# Side-chain replacements in a nanobody against Q12XB4

The target was the protein with UniProt accession Q12XB4: MLDFVGLGLFDEKDISLKGLEKIHNADKVYVEFYTSILMGTDLEKMEMLYKKKITVLSREDVEQHAEDWLVDAKDSNVVFLTGGDTMVSTTHVDLRLRAADMGIKTTLIHGASIASAICGLSGLQNYRFGKSVTIPHPYVSNRGVRVVSQTPYDTIKNNIEAGLHTAVFLDIDKDKGYMTVNQAMEILLEVEGKLGEGVMVDRLAVGIARAGSPSPVVKADYIEALRDYYLGGPLHIVVIPAELHFVEAEALVKLAGAPEGILENID

The starting nanobody, numbered sequentially along its chain, was: EVQLVESGGGVVQPGGSLRLSCAASGFTVSDNYLYWYRQAAGIERELIASIYSYGSTYYVDSVKGRFTISRDNSENTMYLQMNSLRAEDTGLYYCARVEYTYDSSGYRRYYFDHWGQGTLVTVSS

Folding the sequences together gives this model.
Amino acid sequence: MLDFVGLGLFDEKDISLKGLEKIHNADKVYVEFYTSILMGTDLEKMEMLYKKKITVLSREDVEQHAEDWLVDAKDSNVVFLTGGDTMVSTTHVDLRLRAADMGIKTTLIHGASIASAICGLSGLQNYRFGKSVTIPHPYVSNRGVRVVSQTPYDTIKNNIEAGLHTAVFLDIDKDKGYMTVNQAMEILLEVEGKLGEGVMVDRLAVGIARAGSPSPVVKADYIEALRDYYLGGPLHIVVIPAELHFVEAEALVKLAGAPEGILENID
Amino acid sequence: EVQLVESGGGVVQPGGSLRLSCAASGFTVSDNYLYWYRQAAGIERELIASIYSYGSTYYVDSVKGRFTISRDNSENTMYLQMNSLRAEDTGLYYCARVEYTYDSSGYRRYYFDHWGQGTLVTVSS
């Protein structure tokens, strides 16, 4: 039997009681850290709290060699741990399909997802979100040219035209680190300077840091001002609102410190 | 000790090109905000281009598409490549380091803490 268990947002305490029960009854426990990062914990803290040895699987182990460890679930209880919620923003549905082909029963034990947490933290309605996008770190090409992806700008533009908010994920890189809201605002303004289409001019953004921690930060301001705001340590995420309903605008002002002037455009 | 030294200025004909350098010492160019300013005779200094610590760039409209700011971290040097030069580009070109502190509301307050001595660019036939 294979149980997929979500670890939630921030630390080892975010696991559900149902998830913890599955770990305690498991013969083998696996985790992957390549789809998500829990900033408030590490493997040692997880093993100490869960009282179980946990084997870390690489992307290759999961995507190319899944049958090597899935076979154990035919005759024993296997748990597979993922940050956040098990199937959200992952390709792990493929593991469920492979397990089904092998006659292995699978279950999902959900965890809190960043996709839902941003709605609660910002006060923005979940059904008013469009396609999400990631801002990648800029890089220097083989020709020595700095490359900045235009895709996040275009995605935000298309969502705004449709009246939809954009969840903007920020890149993580071994060498360049965790992208901050400050860096993300710089990138969007750089692309605006090249395109001149006005999408980022007088545009409200919401910066969110350390969702799921004891002290998350949520700050809304215009992009130029938010570029200069200190949100503290990782992980950061951005939301770009489109046209706001009154309750959404009120939430941004009262809970995220948005400029009160945004209420004047809402009847 | 923080120092900025500009070089690469000279006399060039309209339509020509120059590459200016800003050699930095006492700090790392990739960790700082660096600006190019120019000053024509009888006019206040004007911002023309900047590069932020993360590598984002900014250009004023009058030079956009003609000038390119860059840096070489191994030489600790910022550059300004100037193409399609015009007579109105004549002036003394400065590089400057910009620093910031956080105010009580959590926002950055920028200030100029070091300037170079400048390098002269003359565009004339």

All structures and effects on binding described here came from computed models of the complex, and none was measured.

## Round 1: G55W, S56N, Y102W, Y107N, R108Y

In the nanobody's CDR2, G55 grazed target R146 and S56 hydrogen-bonded to target E190. In CDR3, Y102 lay against target Y230, and R108 paired its backbone with that of target D228. Nanobody Y107 hydrogen-bonded to target K219 and D221 and rested on A225 and Y229.

With these replacements in the sequence, predicted affinity was lower, and the starting design remained the running best. The variant could not be placed reliably. Losing the Y107 ring was a plausible cause, though not an isolated one.

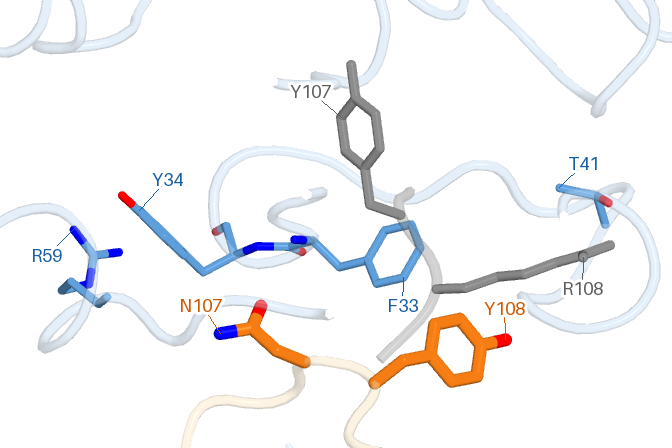
Y107N and R108Y near target F33, Y34, T41 and R59, with the earlier nanobody superposed, old side chains in gray, new ones in orange and target residues in blue. Here and below, any dashes link polar atoms that lie close in one sampled model; the text follows the consensus of the predictions, so the two can differ.

## Round 2: N32Y, Y52W, S56T, E99K, Y111H

Nanobody Y52 rested on target E186 and S56 on target E190, while N32, E99 and Y111 had no lasting partners.

Relative to the running best, predicted binding improved, and all five replacements were kept. W52 reached target R227 as well as E186. T56 touched target E186 and E190, with its hydrogen bond now directed to E186. The broader ring and added methyl group may have covered this helical surface more fully, but neither was tested alone.

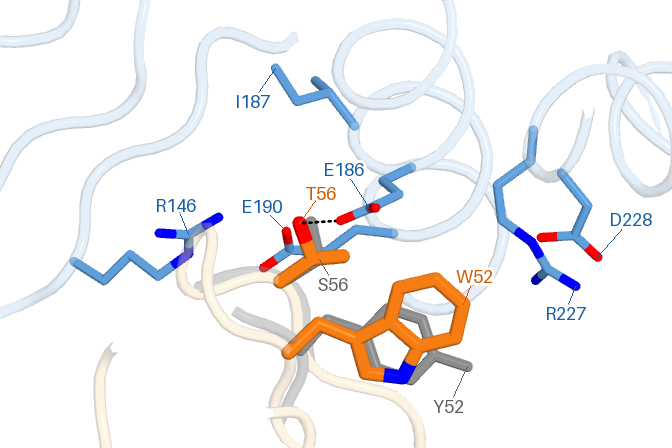
S56T and Y52W among target E186, I187, E190 and R227.

## Round 3: W52K, T56L, T57H

Nanobody W52 spanned target E186 and R227, T56 hydrogen-bonded to target E186, and T57 only brushed target E190.

Against this variant, the running best was predicted to be by far the better binder, and it stayed. No dependable pose emerged. Leucine could not supply threonine's hydrogen bond, and lysine put a positive charge where a ring had met arginine; either might have contributed.

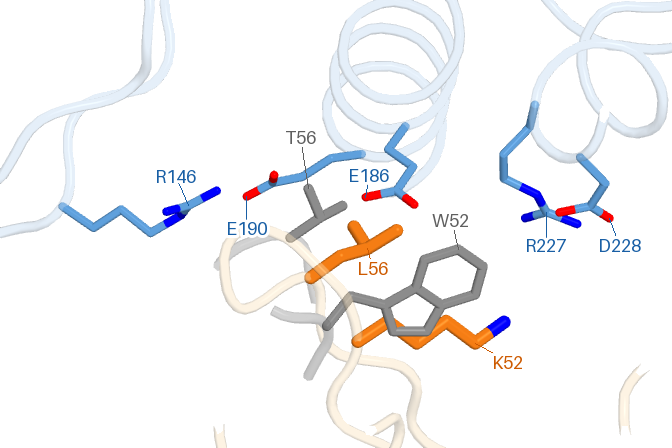
T56L and W52K with target R146, E186, E190 and R227.

## Round 4: S50Y, W52Y, Y58W

Nanobody S50 and Y58 made no regular contact, whereas W52 lay across target E186 and R227.

Once these replacements were in, computed affinity fell, and they were dropped. Y50 scarcely reached target R227, Y52 kept only target E186, and W58 found no partner. Nanobody T56 also lost target E190. New contacts elsewhere, nanobody K64 against target G193 and a salt bridge from nanobody R108 to target E186, apparently did not compensate.

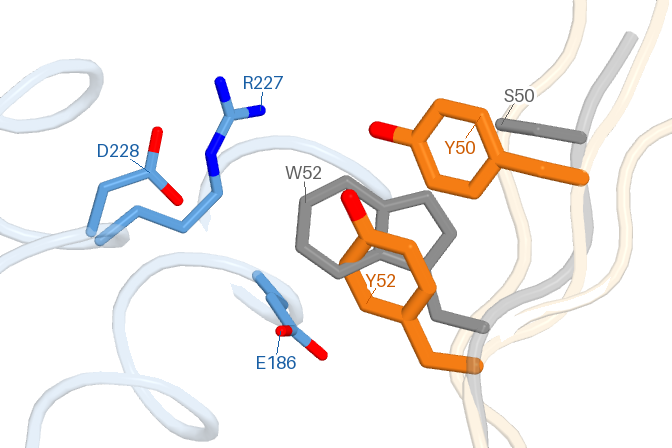
W52Y and S50Y beside target E186, R227 and D228.

## Round 5: W52Y, T56I

Nanobody W52 and T56 both met target E186, the threonine through a hydrogen bond as well as packing.

Modelled binding deteriorated sharply relative to the running best, which was retained. The variant had no trustworthy placement. Since tyrosine had served at position 52 in the starting design, suspicion fell on T56I: isoleucine keeps threonine's branching but is larger and lacks the hydroxyl.

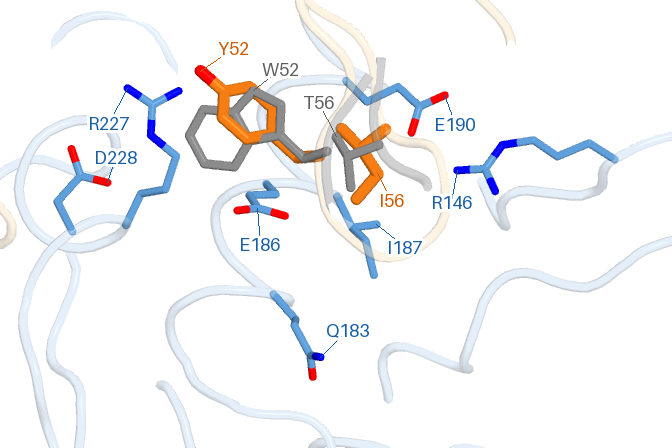
T56I and W52Y with target Q183, E186, I187, E190 and R227.

## Round 6: W52D, Y107W, R108N

Nanobody W52 touched target E186 and R227, and Y107 hydrogen-bonded to target K219 and D221. Nanobody R108 lay against target N182 and D228, pairing backbones with the latter.

The running best was expected to bind far better than this variant and was kept. The new pose was too uncertain to interpret. Aspartate may have been repelled by target E186, and tryptophan may have been unable to reproduce tyrosine's hydrogen bonding.

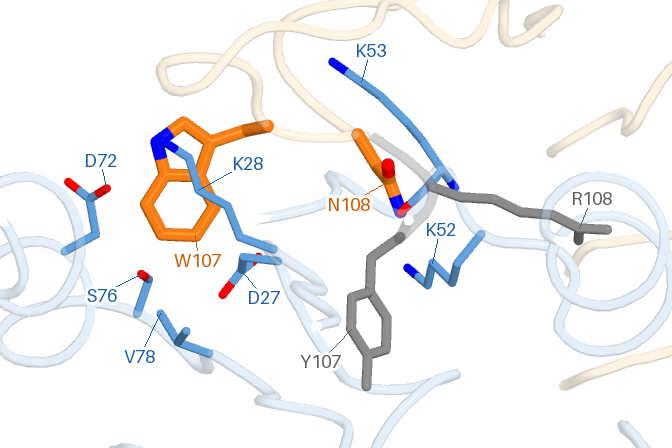
Y107W and R108N near target D27, K28, K52 and K53, with the earlier nanobody superposed.

## Round 7: D31E, S50Y, W52Y, R109T

Of these nanobody residues, only W52 consistently touched the target, at E186 and R227.

With all four replacements present, predicted affinity was higher, and the variant became the running best. Y50 hydrogen-bonded to target R227, Y52 rested on target E186, and nanobody T56 traded its packing against target E190 for I187. The new hydrogen bond may have helped. However, S50Y and W52Y had also appeared in round 4, so their value seemed to depend on the accompanying replacements.

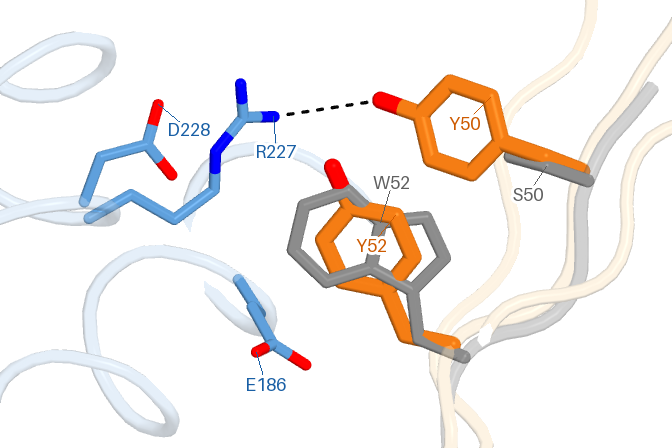
W52Y and S50Y shown with target E186, R227 and D228.

## Round 8: E31D, Y102W, T109R

Nanobody Y102 leaned on target Y230, while E31 and T109 had no stable contacts.

Compared with the running best, predicted binding worsened greatly, and nothing was carried forward. The variant's contacts were unknown and offered no explanation. Y102W was the likeliest cause, as the other replacements merely restored starting residues.

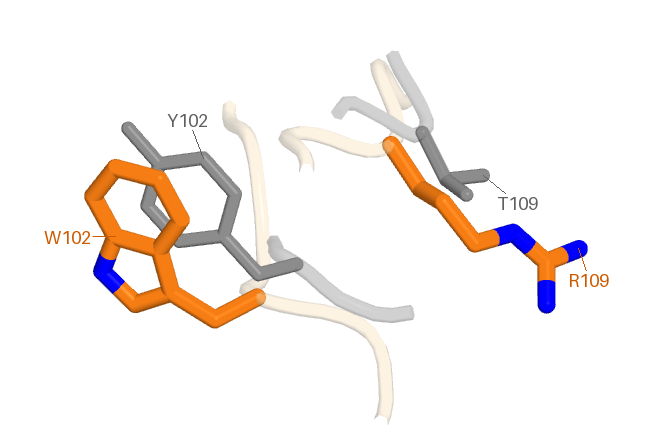
Y102W and T109R with the earlier nanobody superposed and no target residue near enough to draw.

## Round 9: E31D, T57I, T109R

Nanobody T57 skimmed target E190; E31 and T109 did not steadily engage the target.

The running best remained the better predicted binder and was kept. I57 still only skimmed target E190, and D31 and R109 gained no partners. Elsewhere, nanobody Y50 lost its hydrogen bond to target R227 and T56 left target I187, suggesting an indirect effect on the seating of CDR2.

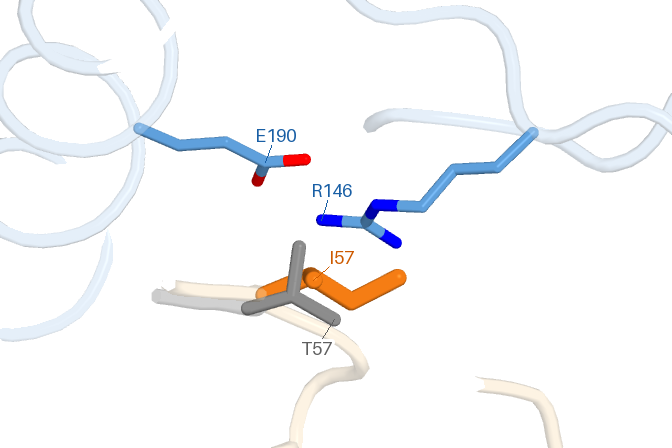
T57I beside target R146 and E190.

## Round 10: Y102N, G106N, Y107A, R108H

Nanobody G106 and R108 made backbone hydrogen bonds with target Y230 and D228, respectively. Alongside them, Y102 covered target Y230, and Y107 engaged target K219, D221, A225 and Y229.

After these replacements, computed affinity was far lower, and the running best stood. No reliable complex was obtained. Removing both rings, together with a glycine that may allow the backbones to approach, probably undermined this part of the interface.

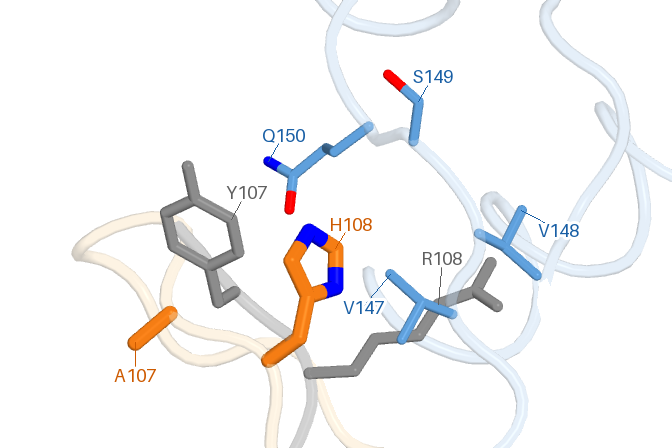
R108H and Y107A near target V147, V148, S149 and Q150, with the earlier nanobody superposed.

## Round 11: Y54L, Y107V

Nanobody Y54 hydrogen-bonded to target H137 and nestled against P138, Q183 and I187. Nanobody Y107 likewise combined packing with hydrogen bonds, to target K219 and D221.

Relative to the running best, modelled binding deteriorated severely, and the pair was discarded. The pose was left uncertain. Aliphatic side chains offer neither a flat ring nor a hydroxyl, so hydrophobicity alone seemed insufficient at one or both sites.

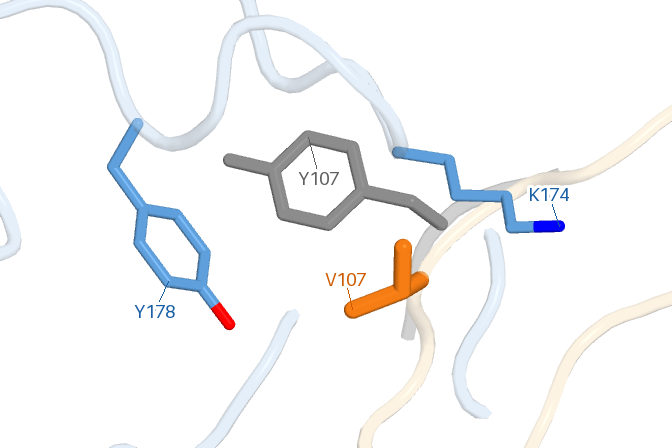
Y107V near target K174 and Y178, with the earlier nanobody superposed.

## Round 12: F27L, E31D, T57Y, Y58F, T109R

Nanobody T57 made glancing contact with target E190, and the other four residues had no persistent partners.

This variant was predicted to outperform the running best slightly and took its place. Y57 lay against target R146, E190 and K194 and hydrogen-bonded to K194. F58 settled on target E186, L189 and E190, and nanobody T56 regained target E190. Nanobody L27, D31 and R109 remained unengaged. Wider coverage by CDR2 could explain the small gain, with phenylalanine suiting the target's leucine and the nonpolar stems of its glutamates.

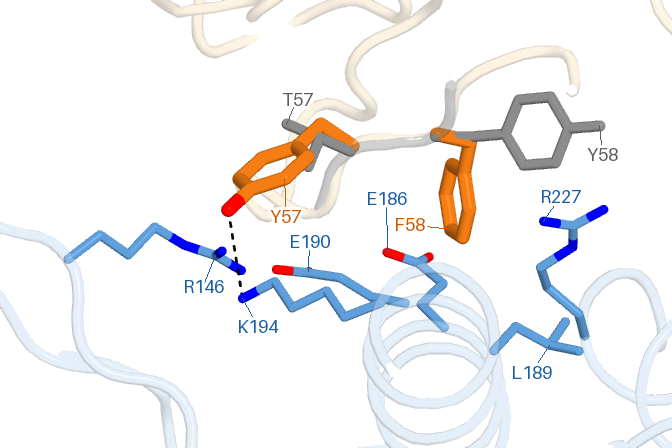
T57Y and Y58F among target R146, E186, L189, E190 and K194.

## Round 13: Y52W, Y54K

Nanobody Y52 now touched target E186 and R227, while Y54 sat among target H137, P138, Q183, E186 and I187.

With both replacements in place, predicted affinity was much lower, and neither was kept. The variant could not be positioned with confidence. Tryptophan had been accommodated at position 52 before, making the exchange of Y54 for a flexible, charged lysine the more probable cause.

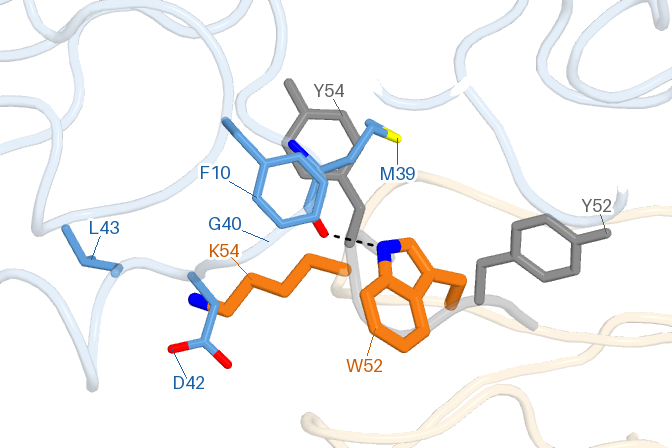
Y54K and Y52W near target F10, M39, D42 and L43, with the earlier nanobody superposed.

## Round 14: L27F, Y57H, K99R

Nanobody Y57 contacted target R146 and E190 and hydrogen-bonded to K194. Nanobody L27 and K99 had no regular partners.

Computed binding improved on the running best, and all three replacements were adopted. H57 retained only target R146, nanobody F27 and R99 made no steady contacts, and the backbone of nanobody G55 lost a hydrogen bond to target R146. The contacts did not explain the gain.

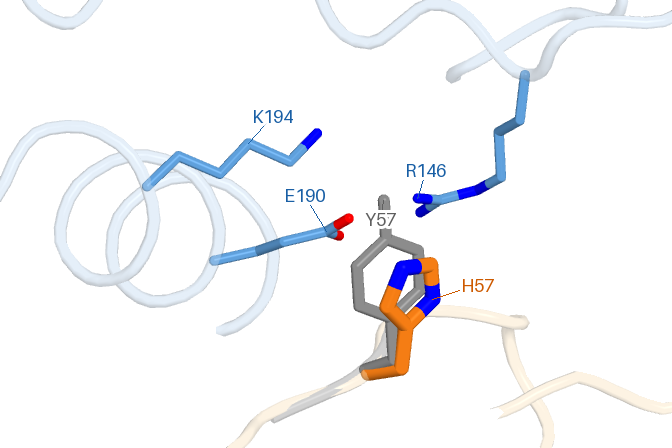
Y57H beside target R146, E190 and K194.

## Round 15: Y50F, R99K

By now nanobody Y50 only grazed target R227, and R99 had no lasting contact.

The running best was predicted to be much the better binder and remained in place. The variant yielded no credible pose. Lysine had occupied position 99 in earlier running bests, which pointed toward Y50F, although so faint a contact hardly accounted for so large a loss.

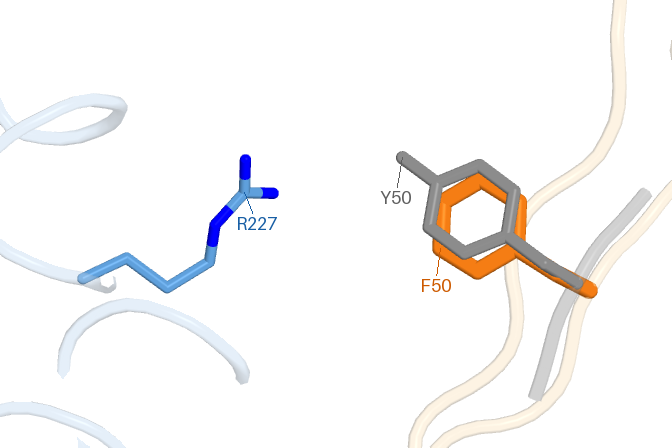
Y50F beside target R227.

## Round 16: Y54S

Nanobody Y54 hydrogen-bonded to target H137 and pressed against H137, P138, Q183, E186 and I187.

Once serine was in the sequence, predicted affinity was far lower, and tyrosine was retained. S54 made only a backbone hydrogen bond to target R146. Nanobody T56 switched its hydrogen bond from target E186 to R146, Y52 exchanged packing for a hydrogen bond with target R227, and R108 formed a salt bridge with target E186. This lone replacement isolated the importance of Y54: scattered polar contacts apparently could not replace a well-seated tyrosine.

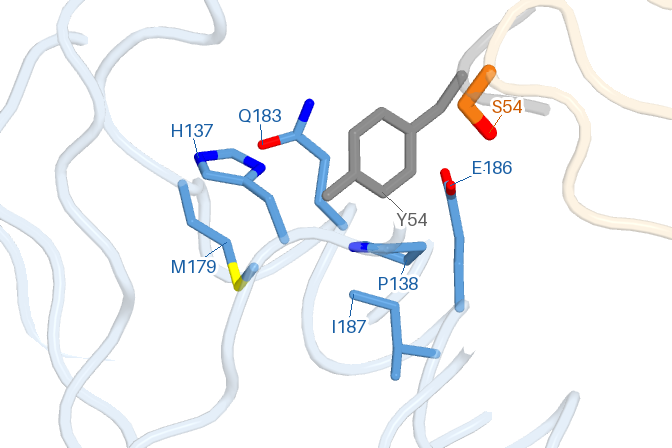
Y54S among target H137, P138, M179, Q183, E186 and I187.

## Round 17: T56S, R99K, R109K

Nanobody T56 hydrogen-bonded to target E186 and touched E186, I187 and E190. Nanobody R99 and R109 had no steady partners.

Relative to the running best, modelled binding deteriorated, and the replacements were set aside. S56 kept its hold on target E186 but lost I187 and E190, and nanobody Y52 left target R227. Nanobody G55 gained a backbone hydrogen bond to target R146, and R108 a salt bridge to target D228. Threonine's methyl group probably supplied useful packing, though the accompanying replacements may also have mattered.

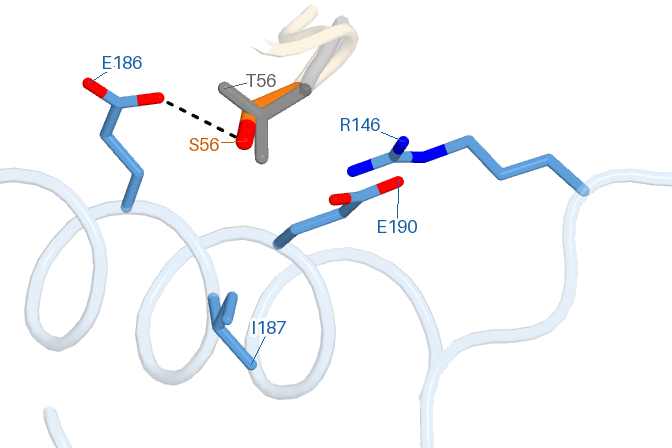
T56S with target R146, E186, I187 and E190.

## The final design

The best design overall came from round 14: EVQLVESGGGVVQPGGSLRLSCAASGFTVSDYYLYWYRQAAGIERELIAYIYSYGTHFYVDSVKGRFTISRDNSENTMYLQMNSLRAEDTGLYYCARVRYTYDSSGYRRYHFDHWGQGTLVTVSS

It differed from the start by N32Y, S50Y, S56T, T57H, Y58F, E99R and Y111H. It was predicted to bind far better, and its interface was modelled with confidence.

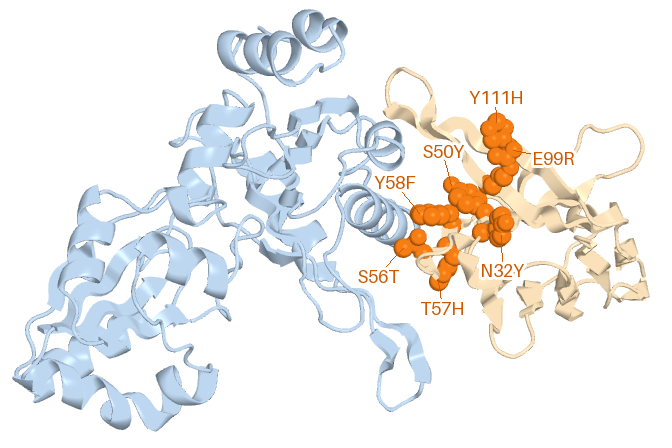
The whole final complex, with the target in pale blue, the nanobody in pale orange and side chains that differ from the start as orange spheres.

## What the target wants from a binder

In CDR2, the predictions favored aromatic rings around a small hydroxyl-bearing residue, all set on or near the target helix carrying E186 and E190. Tyrosine at nanobody position 54, reaching target H137, had the clearest support. Evidence from combined replacements favored tyrosine or tryptophan at 52, threonine at 56 and phenylalanine at 58. Histidine at 57 and tyrosine at 50 belonged to the best design, though their own contributions were unclear.

In CDR3, the predictions favored keeping the starting contacts. Nanobody G106 and R108 paired with the target backbone at Y230 and D228. Nanobody tyrosines flanked that pairing: Y102 against target Y230, Y107 hydrogen-bonded to target K219 and D221, and Y110, which was never varied, hydrogen-bonded to target D228.

The predictions disfavored designs with a charge at nanobody position 52, an aliphatic side chain at 56, phenylalanine at 50, or any tested substitute for tyrosine at 54, 102 or 107. Extra salt bridges did not rescue variants that had given up close packing.